The target is an Asp23/Gls24 family envelope stress response protein from a Caldilineae bacterium. The site is a largely helical surface, with a hydrophobic patch bordered by polar side chains and loops.

Target sequence: MMIDANSPPAGRVTIAPQVLTTIVRQTTLGTEGVQSLAARRPPKRSRVRGRRAVEPGIEVIVSGGEVHVVLHINADPDANMVNLARTLQKEVAYAIKHIVGMGVSGVDVFIDNVTYPNSFATL

Starting minibinder, 66 residues: SREERLERAVERLIERFEKKFEKLRKKIRAAKGNPERRRELREQWKQYLREMIQELVDLQAAAEQQ

Predicted structure:
Amino acid sequence: MMIDANSPPAGRVTIAPQVLTTIVRQTTLGTEGVQSLAARRPPKRSRVRGRRAVEPGIEVIVSGGEVHVVLHINADPDANMVNLARTLQKEVAYAIKHIVGMGVSGVDVFIDNVTYPNSFATL
Amino acid sequence: SREERLERAVERLIERFEKKFEKLRKKIRAAKGNPERRRELREQWKQYLREMIQELVDLQAAAEQQ
């Protein structure tokens, strides 16, 4: 009858990176004023401390039990961009901190295109 | 292996919820011009998020108790 006493609670903070990116993606896409995530993939970085997960428009870095998120989004043309960015910072931080239970060191929001209709793309 | 089974269970759970989010995203787009309906759909979106996270937490807790 062996009880694994070496299963420390620390395992509860070991969330698979794909879980974090899924939560960030769905929180972002569920926020009013977000048209889409940017199509570009975050560029390669020099080796970062901790674990890094990327997908188009999203970069997540987990270090020391804290999560740093970088978002690149396309916004609806009628959105107030300052309010949208603040809302995203609040909603993503809330999801990570209070629903997932991990610390948040920052959420950076970049609005790559506000309304980038085909006329801007032809420039 | 047990680790591979957990990984696959996490993937299946994520895929299941991704389908729910996809359906909701389509409904939100279809409800353009109806702000009350869009608000209701976004609340359901938040509920699916909470459910997905709770199930993921439960999966990882169970695997750690082996």
């Amino acid at each position: 009858m062996m009880i694994d006493a070496n299963s420390p609670p620390a395992g509860r903070v070991t969330i698979a990176p794909q879980v974090l990116t899924t939560i960030v993606r769905q929180t972002t896409l569920g926020t009013e004023g977000v048209q889409s995530l940017a199509a570009r993939r975050p560029p390669k970085r020099s080796r970062v401390r901790g674990r890094r997960a990327v997908e188009p428009g999203i970069e997540v870095i987990v270090s020391g039990g804290e999560v740093h998120v970088v978002l690149h989004i396309n916004a609806d043309p009628d959105a107030n961009m300052v309010n949208l960015a603040r809302t995203l910072q609040k909603e993503v931080a809330y999801a990570i901190k209070h629903i997932v239970g991990m610390g948040v060191s920052g959420v950076d929001v970049f609005i790559d295109n506000v309304t980038y209709p085909n006329s801007f793309a032809t420039l | 292996s047990r680790e591979e089974r957990l990984e696959r269970a996490v993937e299946r759970l994520i895929e299941r919820f991704e389908k729910k989010f996809e359906k909701l995203r389509k409904k939100i787009r279809a409800a353009k011009g109806n702000p009350e309906r869009r608000r209701e759909l976004r609340e359901q979106w938040k509920q699916y998020l909470r459910e997905m996270i709770q199930e993921l937490v439960d999966l990882q807790a169970a695997a750690e108790q082996q």

At the start, the binder's first helix lays Ile14, Glu18, Phe21 and Arg25 along the target helix that carries Gln26. Its second helix runs from target Glu32, past Gln26, to hydrophobic residues such as Ile23 and Ile99. All structures and binding effects here are computed predictions, not measurements. Each round mutates the best design so far, called the reference.

Round 1 tries W45Q/E64W, and predicted affinity is about unchanged. Binder Gln45 keeps the hydrogen bond to the target's Gln26 backbone but gives up the tryptophan's packing, while Trp64 finds no lasting partner. The binder shifts and its Lys46 pairs with target Glu91, which may offset the loss. The starting design remains the reference.

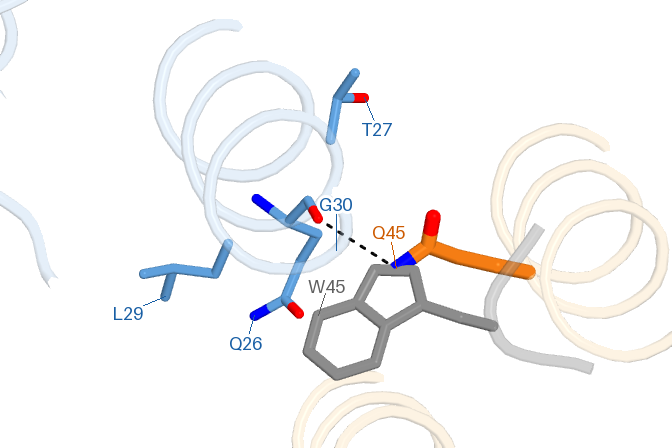
W45Q beside target Gln26, Leu29 and Gly30, with the old side chain gray, the new one orange and target residues blue. Here and below, any dashes link polar atoms that lie close in one sampled model; only those that persist from model to model count as bonds in the text.

Round 2, L49S/M52H, gives a poorer predicted binder. Leu49 and Met52 of the second helix rest on target Thr27 and Thr22, whereas the serine only grazes target Gln26 and the histidine holds no steady contact. Lost nonpolar packing is the likely cost.

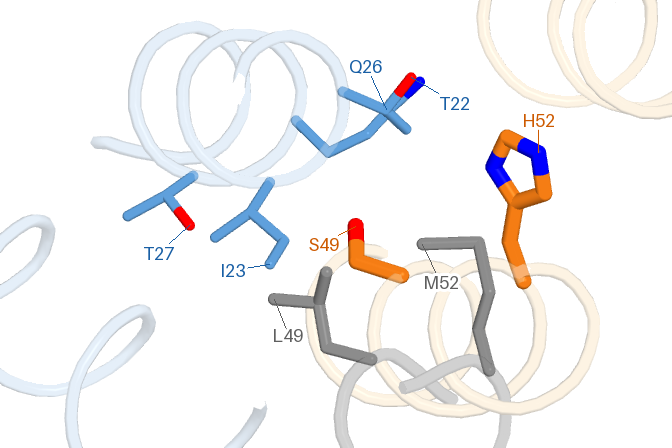
L49S/M52H with target Thr22, Ile23, Gln26 and Thr27.

In round 3, I14K/E64D leaves predicted binding much the same and is not kept. Binder Ile14 covers target Gln18, Val19 and Thr22, while lysine reaches only Thr22, and Asp64 loses a marginal contact with target Arg12. These contacts appear to contribute little.

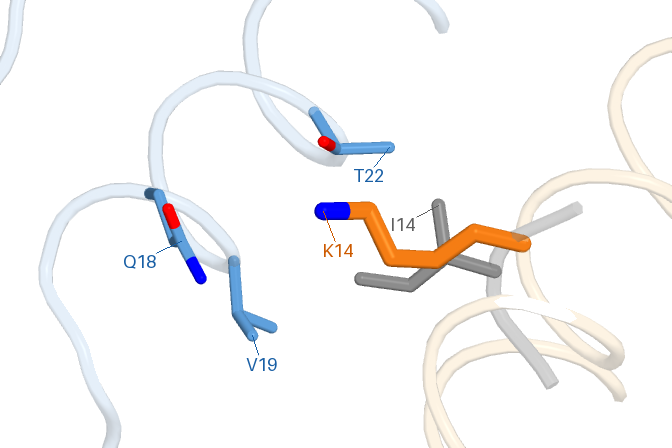
I14K with target Gln18, Val19 and Thr22.

Round 4 brings F21L/W45Y, and predicted affinity rises sharply. Binder Tyr45 retains the hydrogen bond to the backbone of target Gln26 and adds one to its side chain, while Leu21 packs on that glutamine as phenylalanine did. Binder Glu18 and Leu49 also settle against it, and Arg50 meets target Ile99. The smaller side chains may allow a closer fit around Gln26, though their contributions cannot be separated. This becomes the reference.

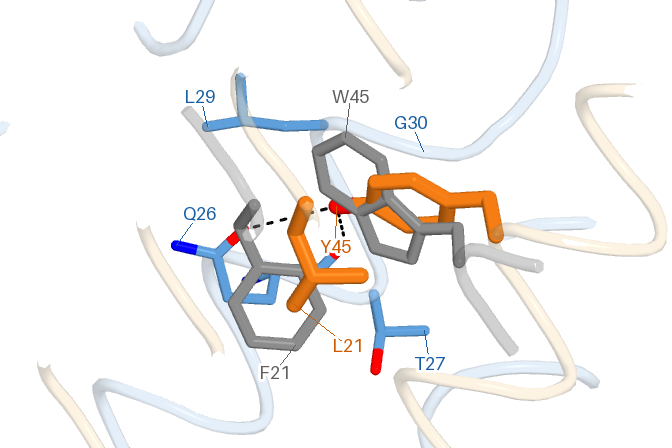
F21L/W45Y with target Gln26, Thr27, Leu29 and Gly30.

With R38V/Y45W in round 5, the design is predicted to bind far more weakly. Binder Val38 cannot keep the salt bridge to target Glu32, and Trp45 touches target Gln26 without the tyrosine's hydrogen bonds. Either loss could matter.

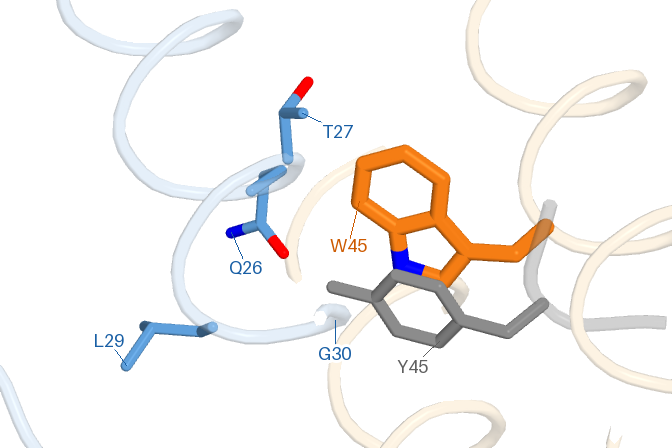
Y45W with target Gln26, Thr27, Leu29 and Gly30.

Round 6 tests R25Q/I53T, and predicted affinity falls steeply. Binder Gln25 still lies against target Leu29 but lacks arginine's hydrogen bond to target Gln26. Binder Thr53 still meets target Ile23 and Ile99, although a smaller, more polar side chain probably suits these hydrophobic neighbors less well.

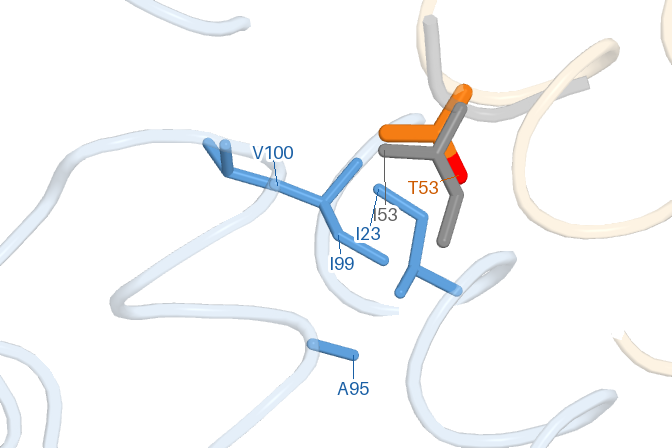
I53T with target Ile23, Ala95, Ile99 and Val100.

Round 7, E18L/K46L, yields a much poorer predicted binder. Binder Glu18 forms a salt bridge with the target's Arg25 and a hydrogen bond with its Gln26; leucine preserves only packing, and the pose moves. Since binder Lys46 merely brushes target Glu91 beforehand, the lost polar bonds at position 18 are the likelier cause.

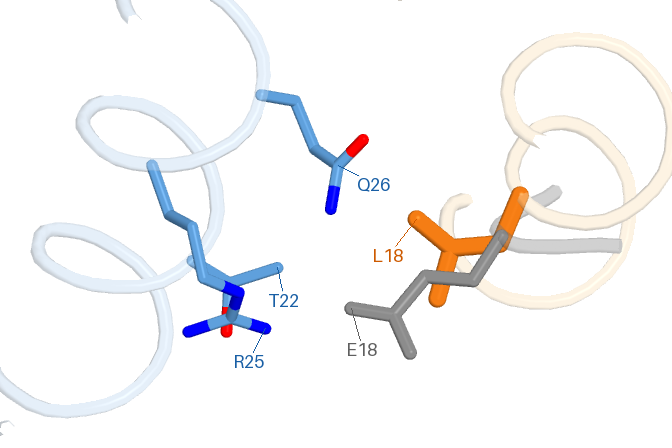
E18L with target Thr22, Arg25 and Gln26.

In round 8, L21I/E64V lowers predicted affinity greatly. Binder Ile21 still contacts target Gln26, while Val64 loses the glutamate's packing on target Val13. So small a change in contacts hardly explains the result. Both new residues are beta-branched, which may sit poorly in the binder's helices.

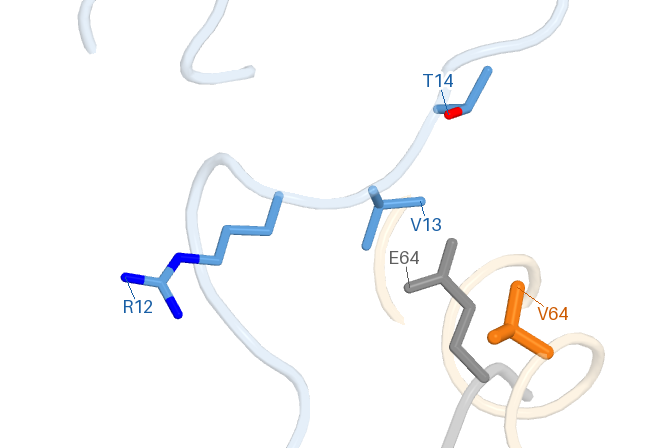
E64V with target Arg12, Val13 and Thr14.

Round 9 makes R25K/L49I, and the design is predicted to bind much more weakly. Binder Lys25 loses the hydrogen bond to target Gln26, and Ile49 no longer reaches target Thr27. Binder Glu18 and Tyr45 also loosen their hold on Gln26, suggesting that even conservative mutations can disturb this cluster.

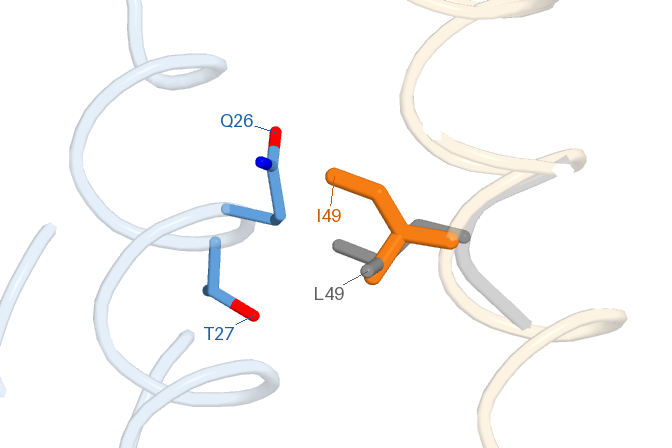
L49I with target Gln26 and Thr27.

For R25Y/E64T in round 10, predicted affinity drops a long way. Binder Tyr25 stays on target Leu29 but hydrogen bonds to the Gln35 backbone instead of Gln26, and binder Thr64 leaves target Val13. The binder repositions, breaking the links from its Arg38 and Arg42 to target Glu32 and Gly30, respectively. The new bond apparently does not repay these losses.

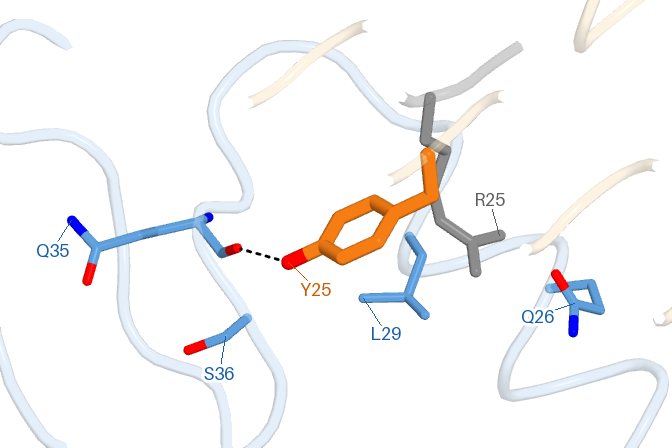
R25Y with target Gln26, Leu29, Gln35 and Ser36.

Round 11, R42Y/E64Q, produces a better predicted binder. Binder Tyr42 trades arginine's salt bridge and backbone hydrogen bond for packing across the target loop at Gly30 and Glu32. At the helix's other end, Gln64 lies on target Val13 and Thr14 and hydrogen bonds to the Thr14 backbone. A better fit to either loop could explain the gain, and both mutations enter the reference.

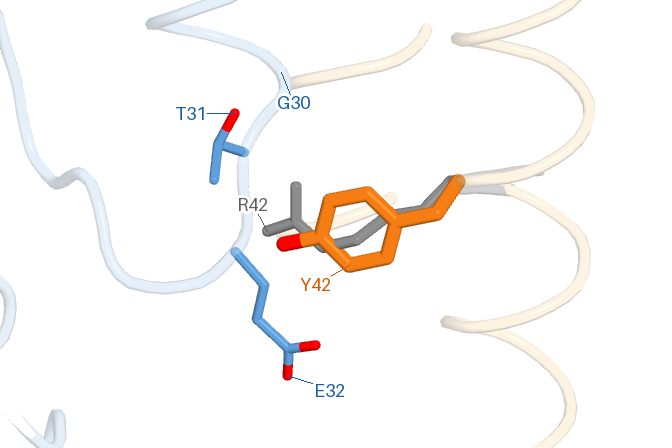
R42Y with target Gly30, Thr31 and Glu32.

Round 12 combines R25Q/K46L, and predicted binding is far weaker. The complex cannot be modelled reliably, so the new contacts are unknown. In the reference, binder Arg25 engages target Gln26 and Leu29 while Lys46 has no stable partner, which tentatively points to the loss of arginine.

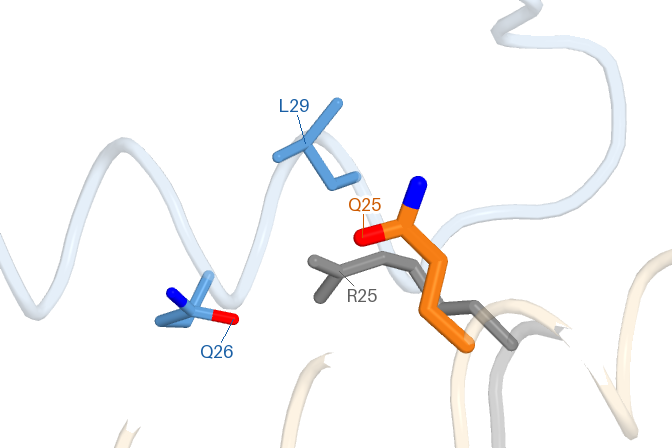
R25Q with target Gln26 and Leu29.

With R50Y/Q60Y in round 13, the design is predicted to bind more tightly. Binder Tyr50 packs against target Tyr94 and Ile99, where arginine only skimmed Ile99. Binder Tyr60 gives up a hydrogen bond to the target's Ala16 backbone but covers Val13 as well as Ile15. Binder Ile53 and Leu56 gain packing too, and Lys46 pairs with target Glu91. Broader hydrophobic coverage plausibly outweighs the hydrogen bonds lost at binder positions 60 and 64. This is the new reference.

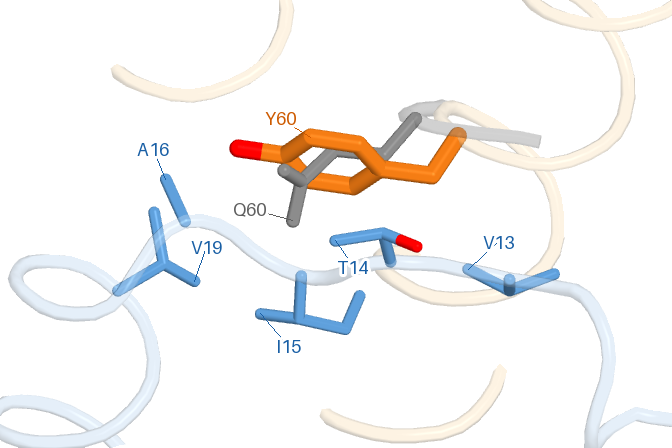
Q60Y with target Val13, Thr14, Ile15, Ala16 and Val19.

Round 14 tries I53F/Y60M, and predicted affinity falls heavily. Binder Phe53 reaches target Ala95 but loses Val100, and binder Met60 loses target Val13. The packing of binder Leu56 and Val57 also changes, so the phenyl ring may be too bulky for this spot.

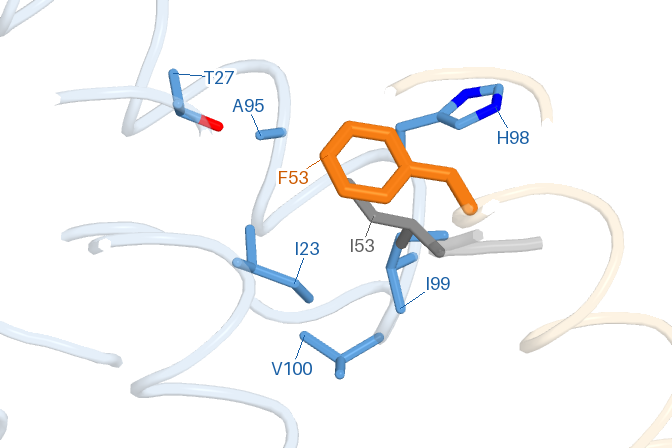
I53F with target Ile23, Ala95, Ile99 and Val100.

Round 15, K27Q/Y60N, is a poorer predicted binder. Binder position 27 has no steady target contact before or after. Binder Asn60 hydrogen bonds to the target's Thr14 backbone but leaves Val13, and binder Ile53 slips off target Val100. An aromatic ring seems to serve position 60 better than a backbone hydrogen bond does.

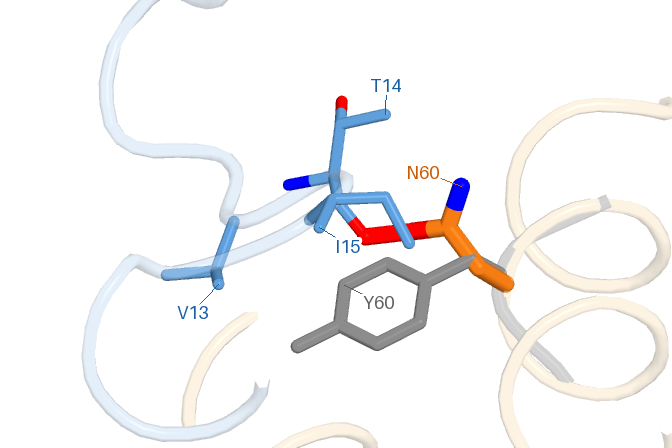
Y60N with target Val13, Thr14 and Ile15, the old binder laid onto the new pose.

In round 16, L49H/Q64W is predicted to bind much more weakly. Binder His49 adds hydrogen bonds to target Ile23 and Thr27, and Trp64 rests on target Val13. The contacts alone do not explain the decline; burying a polar ring in place of leucine may cost more than its bonds return.

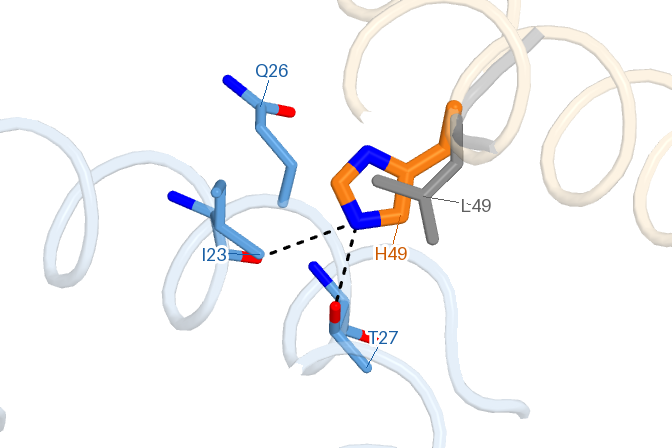
L49H with target Ile23, Gln26 and Thr27.

Round 17 tests R38E/Y42R, and predicted affinity holds about level. Binder Glu38 puts a like charge near target Glu32 in place of a salt bridge, while Arg42 regains its hydrogen bond to the target's Gly30 backbone. The effects may cancel, or both may be small. The reference stands.

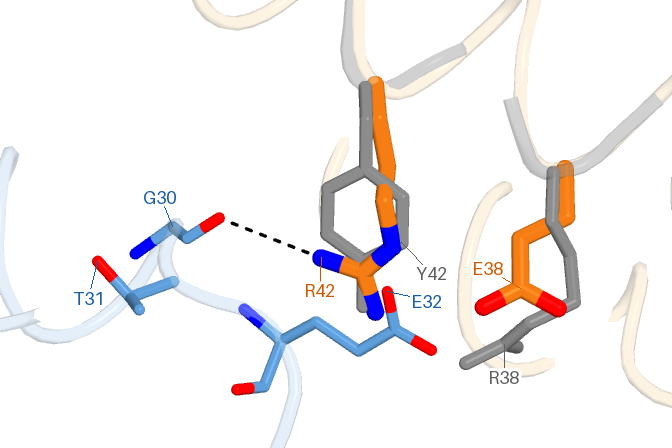
R38E/Y42R with target Gly30, Thr31 and Glu32.

The best design is therefore the one from round 13. It carries F21L/R42Y/W45Y/R50Y/Q60Y/E64Q, has a confidently modelled interface, and is predicted to bind far more tightly than the start.

Final sequence: SREERLERAVERLIERFEKKLEKLRKKIRAAKGNPERRRELYEQYKQYLYEMIQELVDLYAAAQQQ

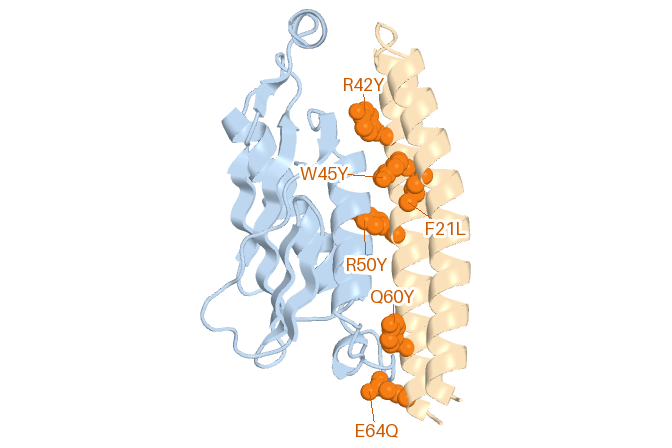
The final complex, with the target pale blue, the binder pale orange and side chains that differ from the start as orange spheres.

The predictions favor a binder that surrounds target Gln26, with hydrogen bonds from binder Glu18, Arg25 and Tyr45 and packing from leucines at 21 and 49. They also favor nonpolar cover for target Ile23, Ile99 and Val100, supplied by binder Ile53, Leu56 and Val57. Around this core, tyrosines at binder positions 42, 50 and 60 lie over the target's Gly30 loop, Tyr94 and Ile99, and Val13 and Ile15, respectively. Binder positions 14 and 38 can look more tolerant, depending on the accompanying change.

Because the mutations come in pairs, single-residue preferences remain inferences. With that caution, the predictions argue against replacing binder Glu18 or Arg25, putting polar or beta-branched residues at 49, making 53 polar or bulky, and removing the ring at 60. They give little reason to pursue an extra hydrogen bond at the expense of well-fitted hydrophobic packing.